Antibody Fv variants against mouse THSD7B

The target is a TSP type-1 domain of mouse thrombospondin type-1 domain-containing protein 7B.

Target sequence: DLFQWEVSDWHRCLLVPGAQGEPRPRAVECVTAQHGLQHRTVRCLQKLNRTMVSNEICEHFAPQPPTEQACLIPCP

Starting Fv, with each chain numbered sequentially: VH: EVQLVQSGAEVKKPGASVKVSCKASGYSLTNAIIHWVRQAPGQGLEWIGYIVPQFGLPTYRRKFQGRVTMTADTSTSTVYMELSSLRSEDTAVYYCARSSINSGEGGRFEYWGQGTLVTVSS VL: DVQVTQSPSSLSASVGDRVTITCRSSQSLLDSLGRNLLSWYLHKPGKAPQLLIYEASNRASGVPDRFSGSGSGTDFTLTISSLQPEDFATYYCQQRYFSPLTFGQGTKVEIK

Backbone model:
């Protein structure tokens, strides 16, 4: 294919509703893993030169991959 | 100066096909995405699909799948849209519009053709 | 399909008036790169549509300063700070984050 979706690695799982840099649970206060969200960037690339192109081009071949997902933050 | 010049108005009977051309002048179709948008009388704008002429990659809105064909001739800087099995509700002004494959510019219709009226009547 | 809905459907205004048109999307148009993928177009009968605003707030080349766009996510606004005679037209918002690309139903801005 001439075009493909490229995803970054998932960013660190953060508490919901987390702001960037939201504190993680402290060990003394944490009794169970907590639910969070992690994000990644998703870009449509032209393979030949790795130029970022409009998302609708990659949508022709496949749906956009998820930009966020649920994750667990274990106790320290 | 980028200009998109479309073919002239057409009158067709139901069941026929129409092929509208869109010729770019002043610039090549390299890195262009050519979209087609129509406006039926008294209605808003409706996107039909696009083609990436350099790669010959058409994408069609689902409701037109099977009735529309988009092709490009990069040697003449011309894109074509053919719509078959015409019905009265296909009566509209059809526009070609240019955007770029660059991510900041795709789906942003900065240059438009003058429009081609297609009338479908018995 | 992601719908974009404009308000109002029509309005009457005088030259010099401040005009505000809103566009609401059924899903967020903010992409993973922080861009709001919504555009505004002006359309007059017998003429091709004209791009006014892209990515919610950027004026296209040659568009007068009286046109501005704002908003993020699902709610967007086009503002004409001082309406001119040539601004009487139908205005459309258009989203480009989701396939198929969709336009709002239009807002007709009429004199008086």

All structures and outcomes here are predictions from a structural model, plausible but untested by experiment.

1. What happens with heavy F55V and L57I in CDR-H2, plus light L33H in CDR-L1? Prediction: The modelled interaction gets weaker, so the starting design remains the current lead. In it, heavy F55 rests against target L2 and F3, heavy L57 against target F61, and light L33 against target T41, R43 and M52. The replacements may disturb this packing, but the variant cannot be placed reliably.

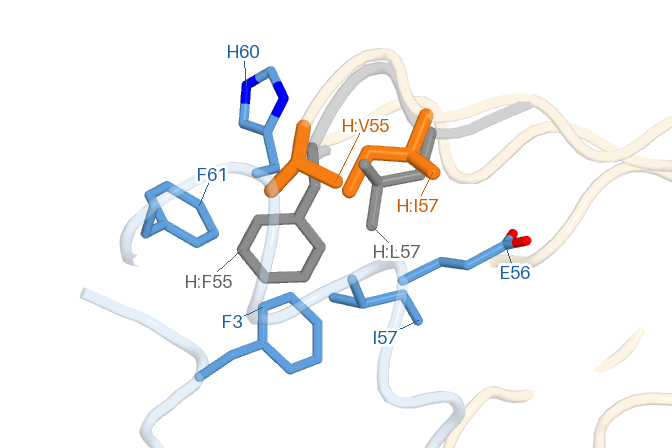
Heavy F55V and L57I with target F3, I57 and F61, the old binder overlaid on the new pose, with old side chains gray, new ones orange and target residues blue. Each close-up shows one of several predicted models, with close polar atoms joined by dashes; only those that persist from model to model count as bonds in the text.

2. How does the design fare with heavy S99D, I101F and N102G in CDR-H3? Prediction: It underperforms in silico. In the current lead, heavy I101 touches target V53 and I57, the backbones of heavy I101 and N102 hydrogen-bond to target S54, and heavy S99 has no stable partner. Added charge, bulk and flexibility could reshape the loop, though no dependable pose confirms this.

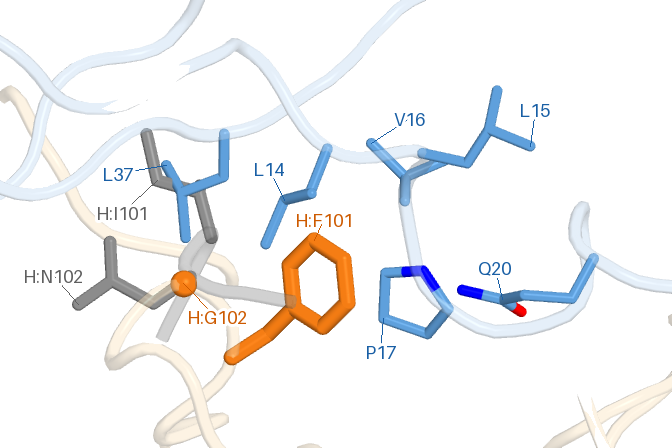
Heavy I101F and N102G with target L14, V16 and L37, the old binder overlaid on the new pose.

3. What follows from heavy H35E in CDR-H1, with heavy S103Y and E105I in CDR-H3? Prediction: Predicted binding is weaker. Beforehand, heavy S103 lies against target M52 and V53, while heavy H35 and E105 graze target E56 and S54, respectively. A glutamate near target E56 might be repelled, but the new contacts are uncertain.

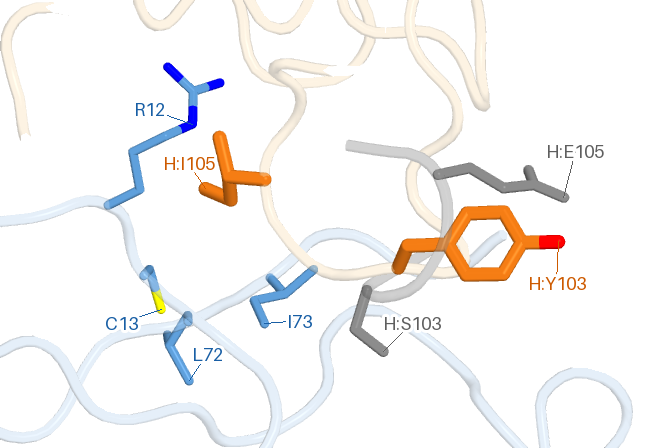
Heavy E105I and S103Y with target R12, C13, L72 and I73, the old binder overlaid on the new pose.

4. Do heavy T59Y in CDR-H2, heavy G106L in CDR-H3 and light S32D in CDR-L1 help or hurt? Prediction: They are predicted to impair binding. All three original residues make hydrogen bonds: heavy T59 to target H60, the heavy G106 backbone to target S54, and light S32 to the target V42 backbone. Larger side chains may not fit, although the model settles on no clear arrangement.

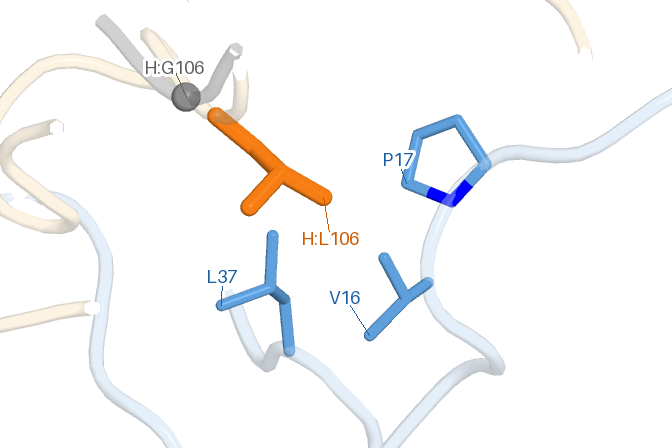
Heavy G106L with target V16, P17 and L37, the old binder overlaid on the new pose.

5. What is the effect of heavy F55Y and P58K in CDR-H2, with light L33D? Prediction: The modelled interaction gets stronger, and this variant becomes the current lead. Heavy Y55 keeps the ring contacts with target L2 and F3 and adds a hydrogen bond to target Q46. Light D33 trades nonpolar packing for a salt bridge with target R43. Heavy K58 retains proline's backbone bond to target H60. Both new polar pairings plausibly contribute, but this round cannot separate them.

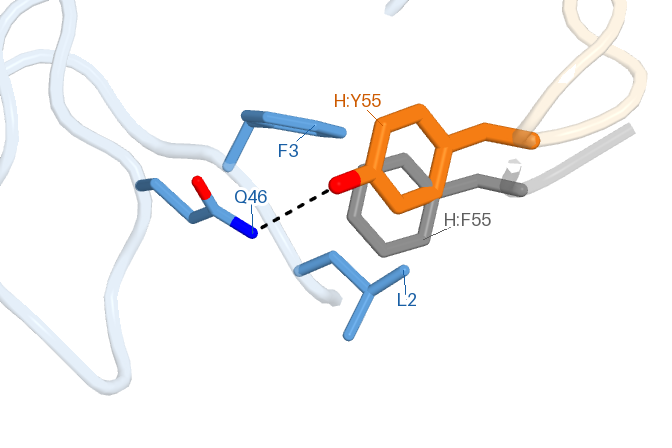
Heavy F55Y with target L2, F3 and Q46.

6. How do heavy H35R and S103V, with light Y97H in CDR-L3, compare? Prediction: The variant outperforms the current lead in silico and takes its place. Where histidine only brushes target E56, the longer, positively charged heavy R35 forms a salt bridge. Heavy V103 preserves serine's backbone bond to target M52 and its contacts with target M52 and V53. Light H97 gives up tyrosine's hold on target Q64. The salt bridge may outweigh that loss, perhaps aided by a new hydrogen bond from heavy Y50 to target H60.

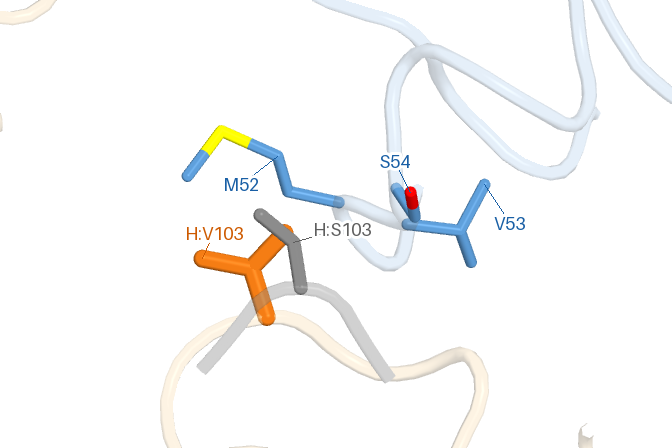
Heavy S103V with target M52, V53 and S54.

7. What comes of heavy L57H with light S32L and D33W? Prediction: Predicted binding is much weaker, and no trustworthy pose emerges. In the current lead, heavy L57 nestles against target I57, H60 and F61, light S32 bonds to the target V42 backbone, and light D33 pairs with target R43. Removing a hydrophobic side chain, a hydroxyl and a charge could undermine all three sites.

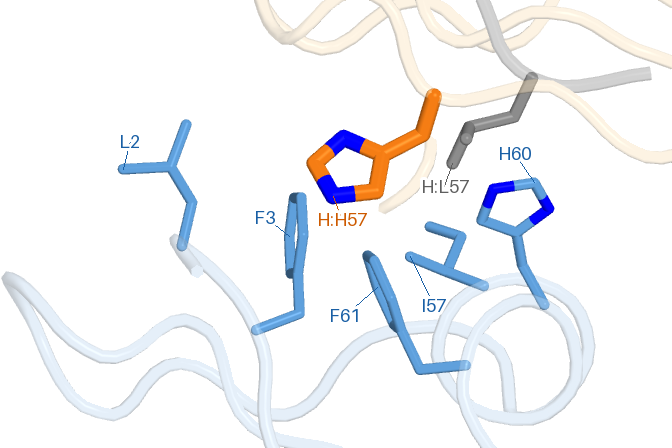
Heavy L57H with target I57, H60 and F61.

8. What if heavy L57A and I101F accompany light S32Y? Prediction: The design underperforms by a wide margin in silico. Alanine probably cannot cover target I57, H60 and F61 as leucine does. The new rings may crowd the places where heavy I101 meets target V53 and light S32 meets target T41. With the complex poorly defined, these remain inferences.

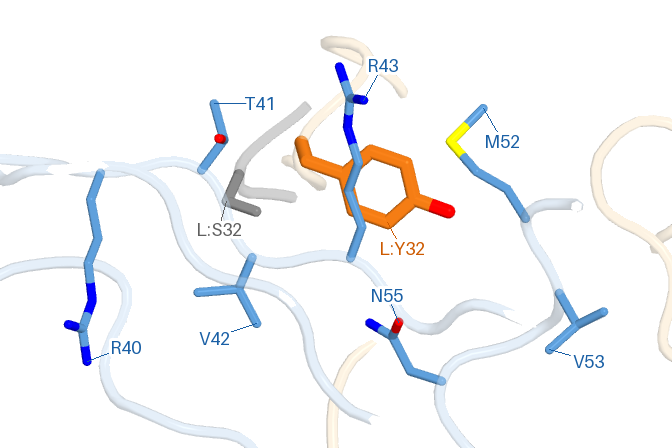
Light S32Y with target T41, V42 and R43.

9. How does heavy I101F do alongside light S32F and H97Y? Prediction: The modelled interaction gets weaker. Heavy F101 keeps target V53, S54 and I57 but loses target F3. Light F32 spreads onto target E6, V7 and S8 and forfeits the hydrogen bond to target V42. Light Y97 reaches target V42 and N55 instead of its earlier partner, target Q64, suggesting that the added bulk shifts the antibody.

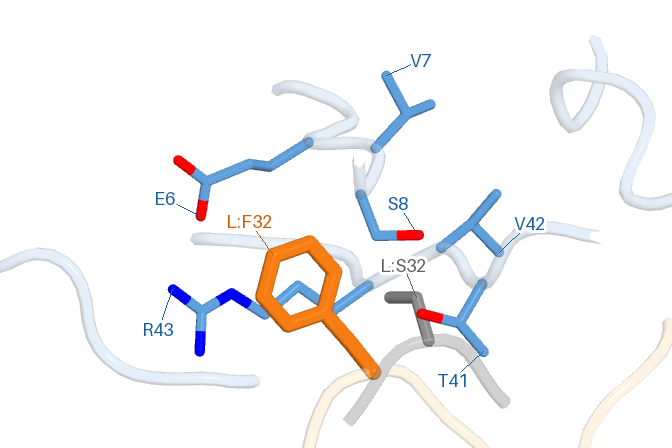
Light S32F with target E6, V7, S8, T41 and V42, the old binder overlaid on the new pose.

10. What results from heavy Y55W and V103M with light S32T? Prediction: Predicted binding is about the same, and the current lead stays. Heavy W55 still covers target L2 and F3 but lacks the bond to target Q46, while heavy M103 extends its packing to target S54. Light T32, another small hydroxyl residue, reproduces serine's contacts with target T41, V42 and T67. Small gains and losses may cancel.

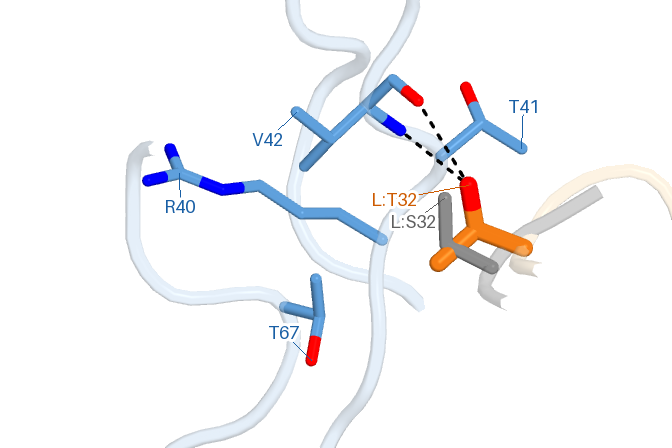
Light S32T with target T41, V42 and T67.

11. Where do heavy T59H and I101M with light S32V leave the design? Prediction: It performs about equally in silico and is not carried forward. Heavy H59 loses threonine's hydrogen bond to target H60. Heavy M101 keeps target F3, V53 and S54 but lets go of target I57. Light V32 lacks the bond to target V42 and leans on target T41, R43 and M52. A new hydrogen bond from light S99 to target E59 may help compensate.

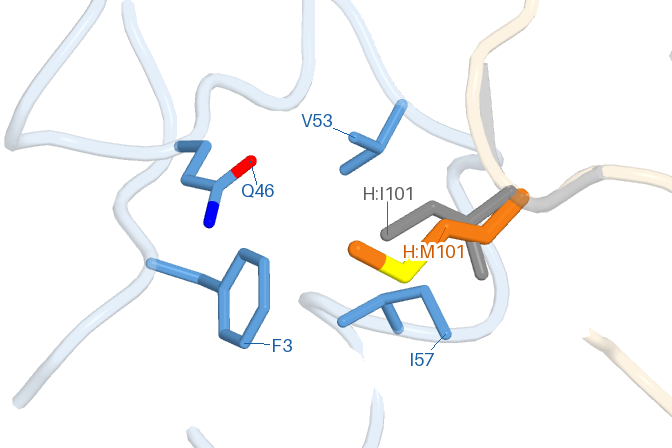
Heavy I101M with target F3, V53 and I57.

12. What happens with heavy R35H, Q54L and V103S, one in each heavy CDR? Prediction: They are predicted to impair binding severely. Heavy H35 cannot sustain the salt bridge to target E56. Heavy S103 still touches target M52 and V53 but here lacks the backbone bond, and heavy position 54 has no lasting contact either way. The missing salt bridge is a likely cause, consistent with round 6.

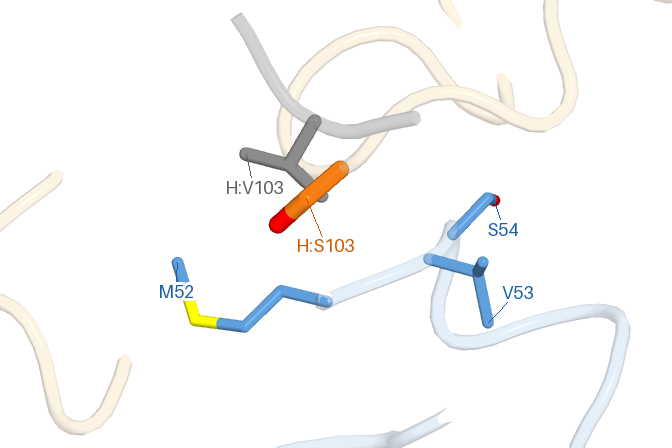
Heavy V103S with target M52, V53 and S54.

13. How does the design respond to heavy I33N in CDR-H1, with light S32Q and R35L in CDR-L1? Prediction: The modelled interaction gets far weaker. Heavy N33 gains a hydrogen bond to target E56, while heavy Y50 loses its bond to that residue's backbone. Light Q32 keeps target T41 and V42 but not T67, and light L35 loses arginine's faint contact with target M52. These modest changes do not readily explain so large a drop.

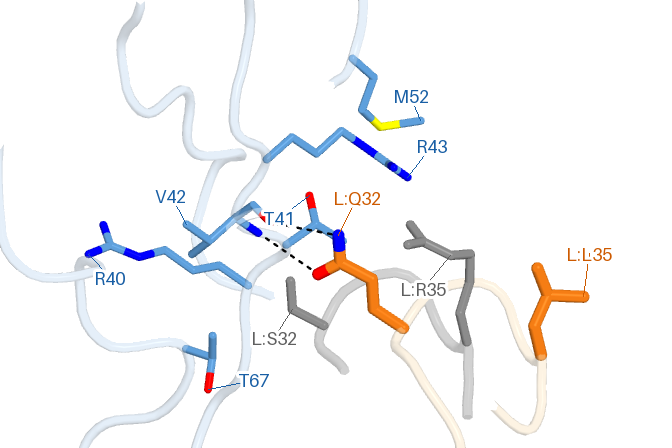
Light S32Q and R35L with target T41, V42, M52 and T67.

14. What do heavy S28T, V52I and V103A, spread across the heavy CDRs, bring? Prediction: Predicted binding is essentially unchanged, so the current lead stands. Heavy position 28 remains uninvolved, and the larger heavy I52 makes fuller contact with target I57. Heavy A103 sheds its packing against target M52 and V53 but keeps the backbone bond, which may matter more than the side chain.

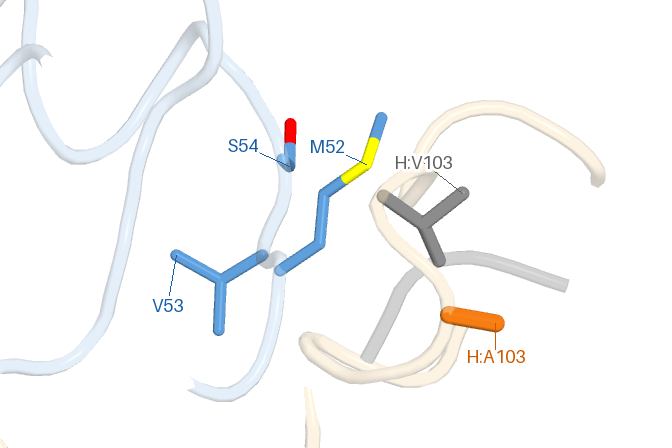
Heavy V103A with target M52, V53 and S54.

15. Do heavy I33F, V103S and G106S help or hurt? Prediction: They are predicted to improve binding slightly and are carried into the current lead. Isoleucine only skims target E56, whereas the broad ring of heavy F33 covers target S54, E56 and I57. Heavy S103 keeps valine's contacts, this time including the backbone bond, and heavy S106 just reaches target S54. The ring's extra packing may account for the edge, though it is not tested alone.

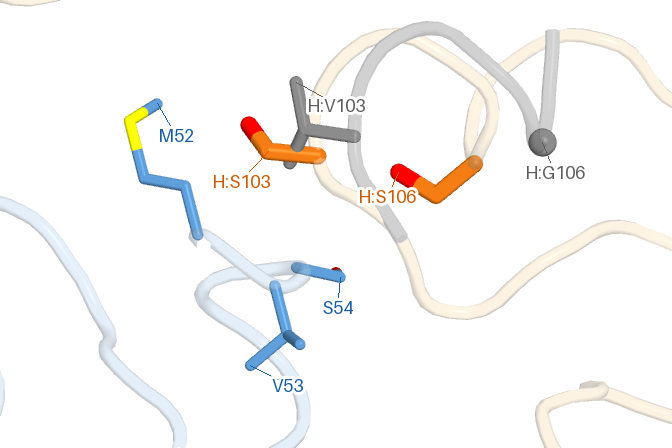
Heavy V103S and G106S with target M52, V53 and S54.

16. What follows from heavy Y55F and N102T with light S32Y? Prediction: The variant probably underperforms in silico and is set aside. Lacking a hydroxyl, heavy F55 loses target Q46 while keeping target L2 and F3. Heavy T102, like asparagine, makes only glancing contacts. Light Y32 leaves target T41, V42 and T67 for target H39, again suggesting that a ring fits serine's site poorly.

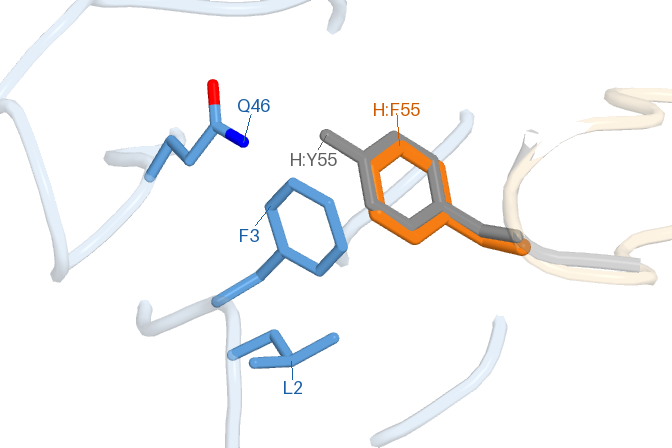
Heavy Y55F with target L2, F3 and Q46.

The best design overall comes from round 15: VH: EVQLVQSGAEVKKPGASVKVSCKASGYSLTNAFIRWVRQAPGQGLEWIGYIVPQYGLKTYRRKFQGRVTMTADTSTSTVYMELSSLRSEDTAVYYCARSSINSGESGRFEYWGQGTLVTVSS VL: DVQVTQSPSSLSASVGDRVTITCRSSQSLLDSDGRNLLSWYLHKPGKAPQLLIYEASNRASGVPDRFSGSGSGTDFTLTISSLQPEDFATYYCQQRHFSPLTFGQGTKVEIK

It carries heavy I33F, H35R, F55Y, P58K and G106S, plus light L33D and Y97H. Its predicted binding is far stronger than the starting design's, with moderate confidence in the modelled interface.

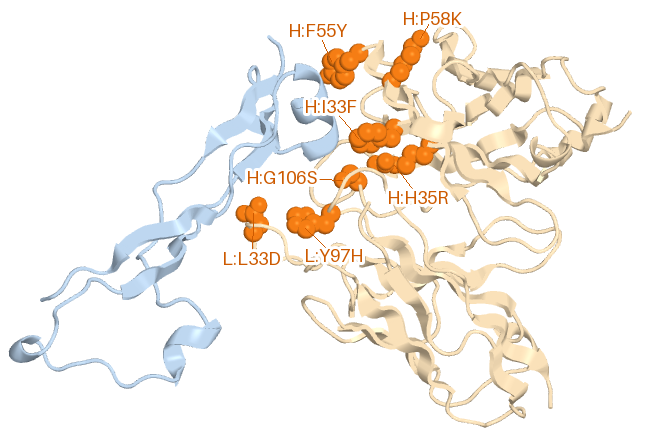
The whole final complex, with the target pale blue, the binder pale orange and side chains that differ from the start as orange spheres.

Because replacements always come in groups, preferences at single positions are inferred. The predictions favor two complementary charges: arginine at heavy 35 for target E56, and aspartate at light 33 for target R43. Along the target helix, they favor aromatic rings at heavy 33 and 50, leucine at heavy 57, and isoleucine or methionine at heavy 101. Tyrosine at heavy 55 serves target L2, F3 and Q46 together, although tryptophan appears tolerated.

The predictions also favor keeping the backbone bonds from heavy 101 and 103 to target S54 and M52, with serine, alanine, valine or methionine all acceptable at heavy 103. Light 32 suits a small, uncharged residue such as serine, threonine or valine. The combinations they disfavor include those that put a large or acidic residue at light 32, place phenylalanine at heavy 101, replace heavy L57 or remove either salt bridge.